Scientist: The target is the Stage 0 sporulation protein A homolog from Eubacteriales Family XII. Incertae Sedis.

Its sequence is: MAKILIVEDDLDINDGLTYALSKEGHFVVQSFGKEVINDFNYDLAILDVNLPGTDGFTLSKCFKCPILFLTAKNLEEDMLNGFSLGCEDYITKPFSLPVLKERVNVIIRRNTRTSTYAIKGLSYDKDRCQLEIDSAPVKLTKREHQILSYLIAARGKVVTKGMLLEGIWDVDGEFVNEGTVSVTVNRLRKKMDPDGRWIQTIFGIGYKWSESNENY

The starting minibinder is: RRREFRIALRAFAYFFKQVQSESDEKIPPEFEELLDKFRSALNGGNASDEYLDKLAKKLWELLQRMYERRR

Co-folded model of the target and the binder:
Amino acid sequence: MAKILIVEDDLDINDGLTYALSKEGHFVVQSFGKEVINDFNYDLAILDVNLPGTDGFTLSKCFKCPILFLTAKNLEEDMLNGFSLGCEDYITKPFSLPVLKERVNVIIRRNTRTSTYAIKGLSYDKDRCQLEIDSAPVKLTKREHQILSYLIAARGKVVTKGMLLEGIWDVDGEFVNEGTVSVTVNRLRKKMDPDGRWIQTIFGIGYKWSESNENY
Amino acid sequence: RRREFRIALRAFAYFFKQVQSESDEKIPPEFEELLDKFRSALNGGNASDEYLDKLAKKLWELLQRMYERRR
């Protein structure tokens, strides 16, 4: 789900990180610390503090993405440098698989939640509750925003009425039936997707958000 | 493809050694046997990618179960 750079000169550690994160579905790029790094466009960079010919703190300044530092030990100097650079987190070596997964997951989730969603003909700012269709603003209710956000987050996958009920109404402690879900989805569809460009009904199952060019 | 399987082999060895050093419990002989099979198949050069994938999936599942038991 994310593009991750690993910079670590130890083969065993680098391969351990790479395999574990690839099994979580991330696209991993390996660097062993001897190459010149010319690409800094990543969603996360995992940097060893101690690299041949440089240090990880200096290298981290080249990135705009979050940084996860690897440190051989919790030296006071290393911790202070990490704090002053505003790093998201660190992991001591040797690391355990559960700790690695949790730290990476937290960092990626936090940064993904602030992203604006944009595709051809649609721009949605989840945090500001601002929707534009073909550059025209569209006003939605609270429940319509929640449904839209849920469908976009689950894009390409079928979402049942039960999932929407559990993920939206039950979380607020409001217990309604599936008929209420259907009415609200229809209201959303009439306001923002009358031509069926993005919201597909999967008869007998639920709904699917489609990003493909299905303009007829 | 062989590069990806080499990465997997190092990862299995790295995490396995870590689990072993943190516990006095016996390591399942099943894991060591599968790891030896994986290493031999990869080093031999005649194994199909499908066979190597199957072994790697089993090893990864076993390794994760070892971590879950130790919590």

Colleague: The structures and the effect of every change are computed predictions, not measurements.

Scientist: What does R6H do? The binder's R6, in helix 1, only grazes target D15.

Colleague: Predicted affinity is about the same, so the starting design remains the running best. Histidine also just brushes D15, which suggests that neither side chain contributes much.

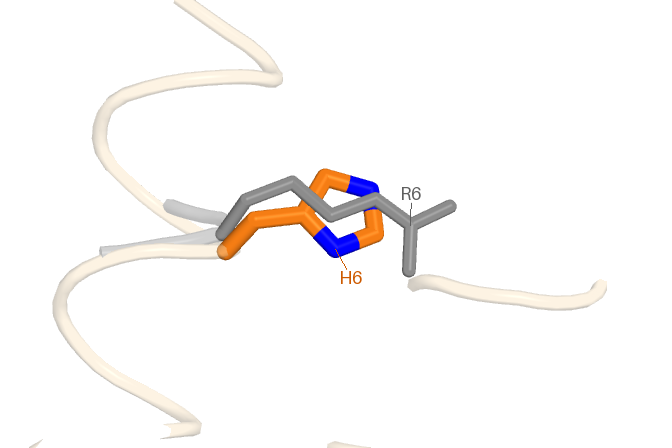
Close-up of R6H, with the old side chain gray and the new one orange; target residues, blue in close-ups, are too distant to be drawn here. Dashes in these pictures mark polar contacts in a single prediction; the text goes by what most predictions agree on, which may be fewer bonds.

Scientist: And F15W? Binder F15, in helix 1, rests against target G16, A20, F95 and L97.

Colleague: The modelled interface improves, and this becomes the running best. W15 keeps those contacts, reaches target S96 and L100, and hydrogen bonds to the G16 backbone. The larger ring probably fills this mostly nonpolar hollow better, and it has an NH donor that phenylalanine lacks. The gain comes even though binder Y14 loses its packing against target F95, and binder Q18 its hydrogen bond to that residue's backbone.

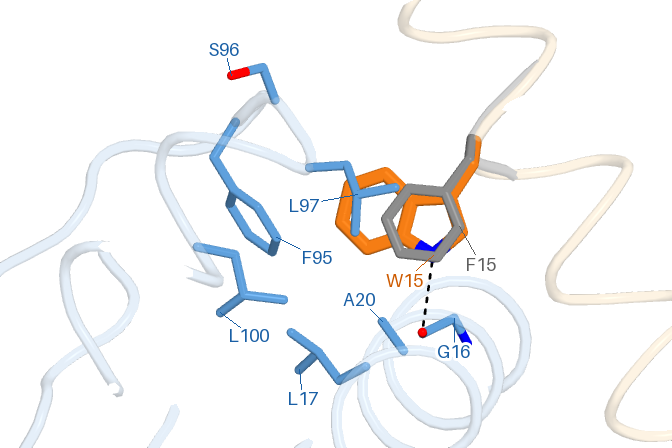
F15W, with the old binder laid onto the new pose, among target G16, L17, A20, F95, S96, L97 and L100.

Scientist: What about Q20K/K54R/L63I/Q64E? Of these, only binder Q64, in helix 3, has a steady contact, a hydrogen bond to target K101.

Colleague: The predicted effect is positive, and all four changes join the running best. E64 forms a salt bridge with K101, although it also lies near the like charge of target E24. Binder I63 grazes target L97, while K20 and R54 find no steady partner. The new charge pair is a plausible cause, but this mutant doesn't isolate it.

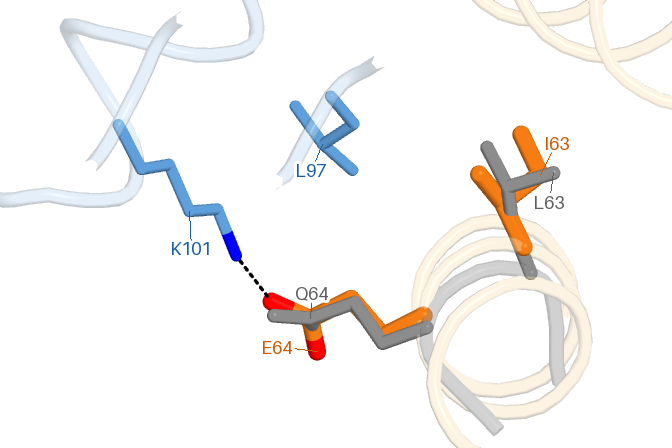
Q64E and L63I beside target L97 and K101.

Scientist: How does W60D fare? Binder W60, in helix 3, lies against target Y19, A20, K23 and L97.

Colleague: It is strongly disfavored by the calculation and is dropped. The binder can no longer be placed reliably. A short, charged aspartate presumably cannot cover the nonpolar surface under the tryptophan, and would be costly to bury there.

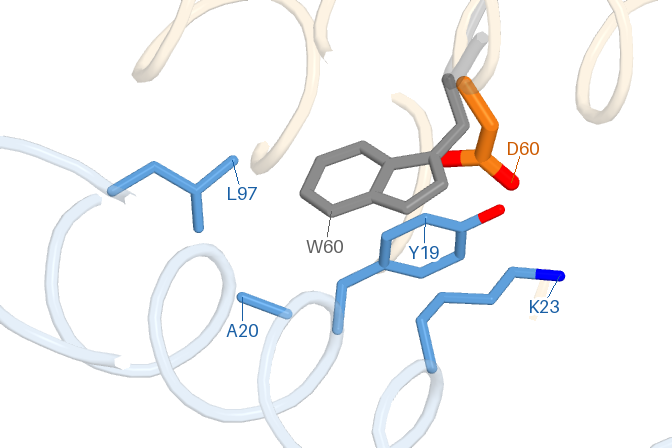
W60D laid onto the earlier design's pose, with target Y19, A20, K23 and L97.

Scientist: Take I7T/R10Y/A11Y, all in helix 1. Binder I7 touches target D15, and A11 touches target Y19. Binder R10 packs against target L11, D12 and D15, forming salt bridges with both aspartates.

Colleague: Predicted affinity is far lower, so the running best stands. No dependable binding arrangement emerges. Tyrosine cannot replace the positive charge at position 10 and may be too bulky at 11, though the three effects can't be separated.

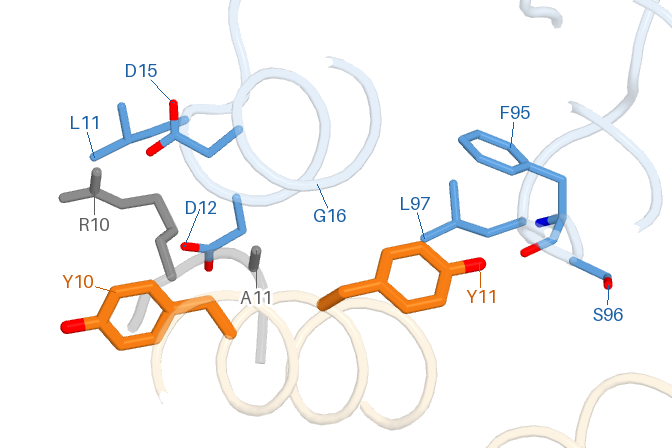
A11Y and R10Y with target L11, D12, D15, G16, F95, S96 and L97.

Scientist: And R1S/A11G/Y67R? Binder R1, at the chain's tip, pairs with target E166, and A11 sits against target Y19. Binder Y67, in helix 3, covers target S96, L97 and P98.

Colleague: The effect is predicted to be strongly negative, and nothing is kept. The binder's placement is uncertain. Arginine may suit the leucine and proline less well than a ring does, glycine may weaken helix 1, and serine gives up a charge pair.

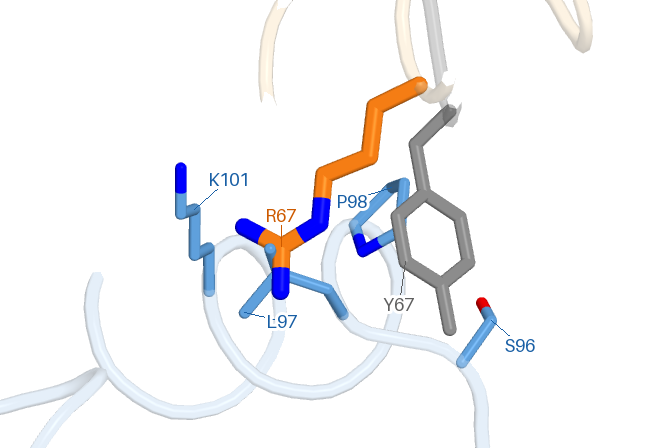
Y67R laid onto the earlier design's pose, with target S96, L97, P98 and K101.

Scientist: What happens with D24E? Binder D24 is in a loop and has no lasting contact with the target.

Colleague: The predicted effect is about neutral, and the running best keeps D24. Glutamate makes no steady contact either, and preserves the charge, so the target probably encounters much the same binder.

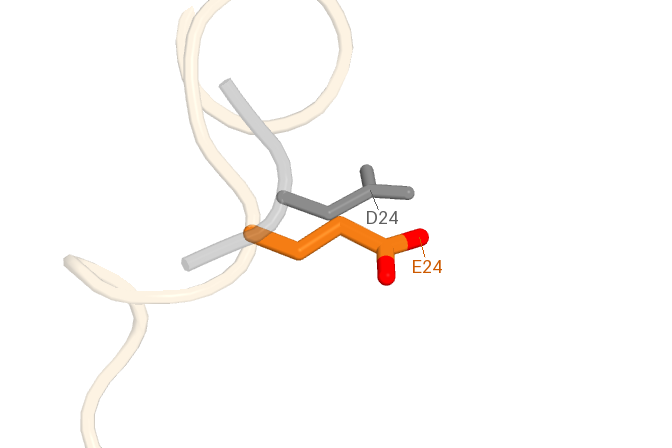
Close-up of D24E, with no target residue near enough to be drawn.

Scientist: Consider R6M/F12Y/Y14F/E64K. In helix 1, binder R6 grazes target D15, F12 meets target Y19, and Y14 lies on target D12 and I13. Binder E64 pairs with target K101.

Colleague: The modelled interface deteriorates sharply, and the mutant is set aside. Yet it gains contacts. Binder Y12 adds a hydrogen bond to target Y19, F14 additionally reaches target G16 and F95, and binder Q18 regains its bond to the F95 backbone. Meanwhile, binder M6 has no steady contact, K64 merely brushes target L97, and binder R1 loses its bridge to target E166. Replacing the partner of K101 with another positive charge may outweigh the gains, though that change isn't tested alone.

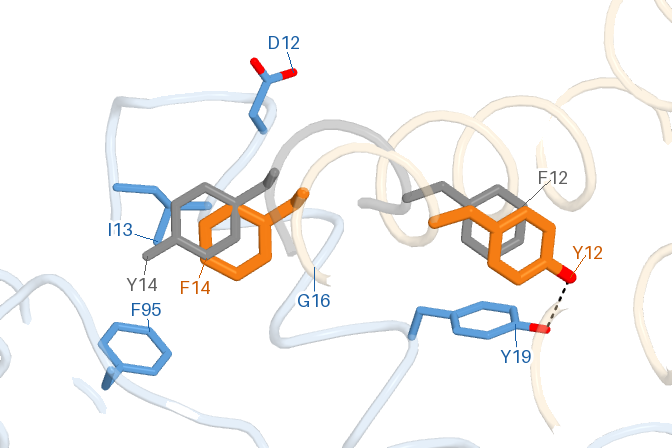
Y14F and F12Y with target D12, I13, G16, Y19 and F95.

Scientist: What about Y14L/E64M/Y67F? Binder Y14 touches target D12 and I13, E64 bridges to target K101, and Y67 rests on target S96, L97 and P98.

Colleague: The calculation strongly disfavors it, leaving the running best unchanged. The pose is too uncertain to read contacts from. The changes remove a ring, two hydroxyls and a charge, so nonpolar character alone seems a poor substitute for shape and polar pairing.

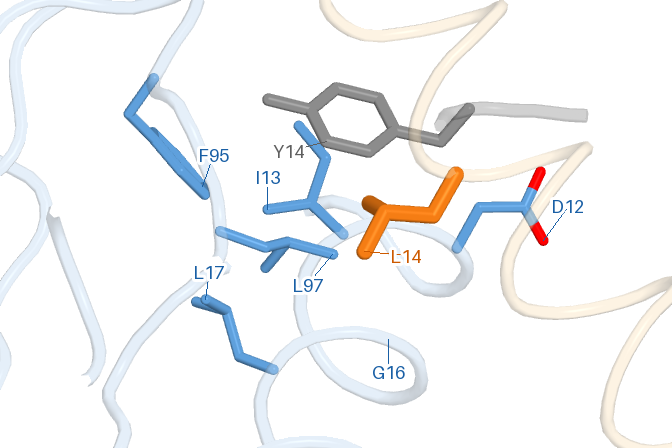
Y14L with target D12, I13, G16, L17, F95 and L97.

Scientist: And K26R/P28L/K57E? Binder K26 and P28, in helix 2, have no steady target contact, while K57, in helix 3, leans on target F175.

Colleague: Predicted affinity is higher, and all three changes enter the running best. E57 makes a salt bridge with target K23, while binder R26 and L28 stay out of steady contact. Elsewhere, binder I7 regains a contact with target T18, and target E166 loses both its bridge to binder R1 and its closeness to the like charge of binder E4. Pairing with K23 may explain the gain, but replacing proline could also steady helix 2.

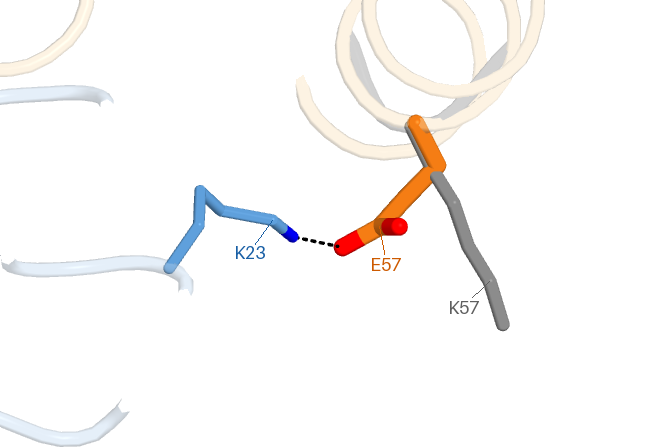
K57E, with the old binder laid onto the new pose, beside target K23.

Scientist: How about R2E/S40D/E61D? These binder residues sit in helices 1, 2 and 3 respectively, and none consistently touches the target.

Colleague: Predicted affinity is essentially unchanged, and the changes aren't carried forward. The replacements make no steady contacts either, which probably explains why the extra negative charge is tolerated.

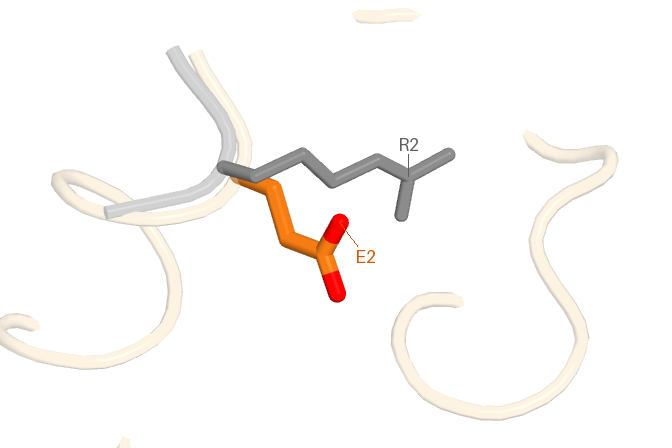
Close-up of R2E, with no target residue close enough to appear.

Scientist: What does R6M/A56Q/E64D do? Binder R6 and A56 lightly touch target D15 and Y19 respectively, and E64 pairs with target K101 near target E24.

Colleague: It has a large negative predicted effect, so the running best stays. There is no trustworthy pose. Aspartate keeps the charge but may be too short to reach K101, and glutamine may crowd the space between helix 3 and Y19. An effect of R6M can't be excluded.

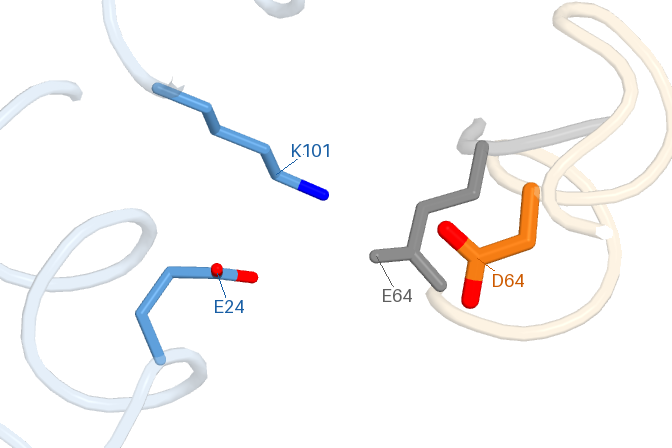
E64D laid onto the earlier design's pose, with target E24 and K101.

Scientist: And W15D/E57D/W60L? Binder W15 fills the hollow around target G16, F95 and L100, E57 pairs with target K23, and W60 covers target Y19, A20, K23 and L97.

Colleague: Predicted affinity is much lower, and the mutant is discarded. The binder finds no well-defined position. Losing both tryptophans probably removes much of the central packing while putting a charge in a nonpolar site. The shorter acid at 57 may also contribute.

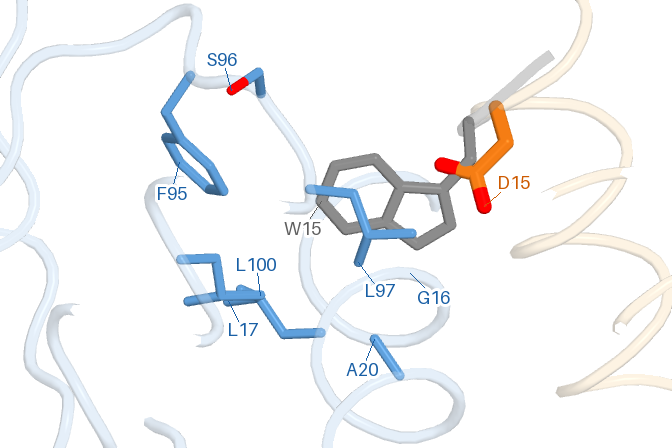
W15D laid onto the earlier design's pose, with target G16, L17, A20, F95, S96, L97 and L100.

Scientist: Take R3N/A11N/E64W. Binder R3, in helix 1, hydrogen bonds to target Q30, A11 meets target Y19, and E64 bridges to target K101.

Colleague: This is heavily disfavored by the calculation and isn't kept. With no reliable pose, the reasons are tentative. Tryptophan can't form the salt bridge, and asparagine may be too short at position 3 and too large or polar at 11.

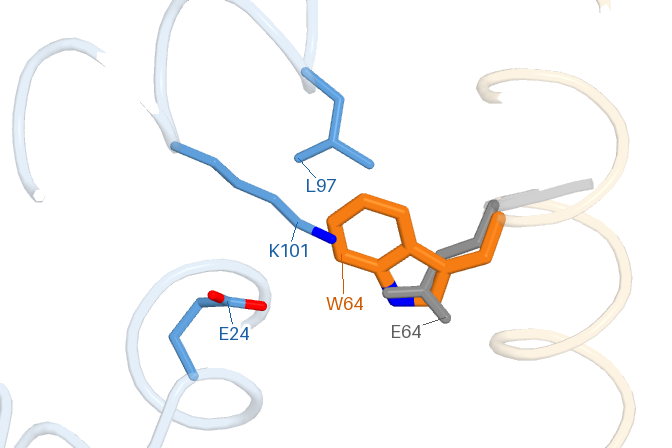
E64W laid onto the earlier design's pose, with target E24, L97 and K101.

Scientist: What about F12Y/Y14M/E64Q? Binder F12 rests on target Y19, Y14 on target D12 and I13, and E64 pairs with target K101.

Colleague: The modelled interface deteriorates greatly, so the running best holds. How the mutant would sit is unclear. Glutamine gives up the salt bridge, but earlier designs accommodate Q64, so losing the ring at 14 or adding a hydroxyl at 12 probably matters too.

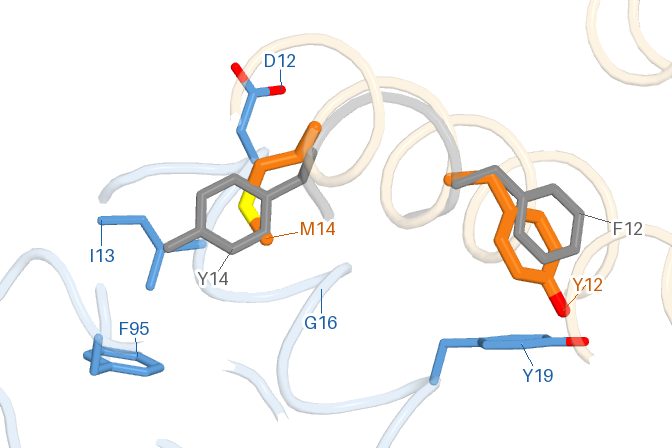
Y14M and F12Y laid onto the earlier design's pose, with target D12, I13, G16, Y19 and F95.

Scientist: Which design is best overall?

Colleague: The one carrying F15W/Q20K/K26R/P28L/K54R/K57E/L63I/Q64E. It is strongly favored over the start by the calculation, and its interface is confidently predicted.

Its sequence is: RRREFRIALRAFAYWFKQVKSESDERILPEFEELLDKFRSALNGGNASDEYLDRLAEKLWELIERMYERRR

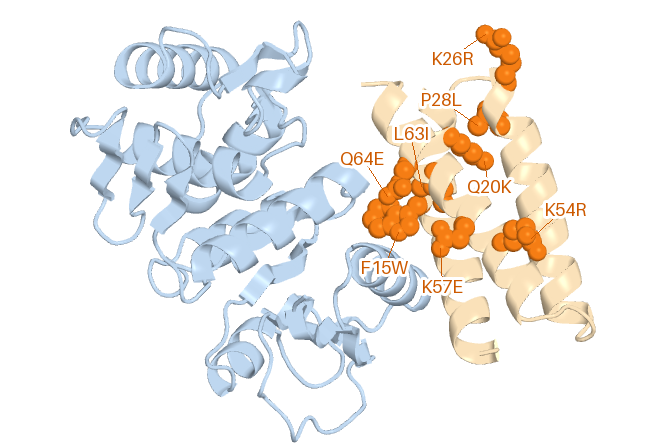
The whole final complex, with the target pale blue, the binder pale orange and side chains that differ from the start as orange spheres.

Scientist: So what does this target want from a binder?

Colleague: The predictions favor large aromatic side chains from helices 1 and 3 over the target's patch around Y19, A20, F95 and L97. The clearest evidence comes from single changes in the binder: tryptophan is favored over phenylalanine at 15, and strongly over aspartate at 60. Around these, the best design keeps I7, small alanines at 8 and 11, and the rings of F12, Y14 and Y67.

At the edges, the predictions favor complementary charges: binder R10 against target D12 and D15, binder E57 against target K23, and binder E64 against target K101. Both these and the surrounding packing positions are judged from combined changes, so their individual worth is less certain.

The predictions argue against putting acids in the aromatic center, and against combinations that replace A11 or Y14, or that shorten, neutralize or reverse E64. Changes confined to positions with little target contact have little predicted effect, and added contacts alone don't guarantee higher predicted affinity.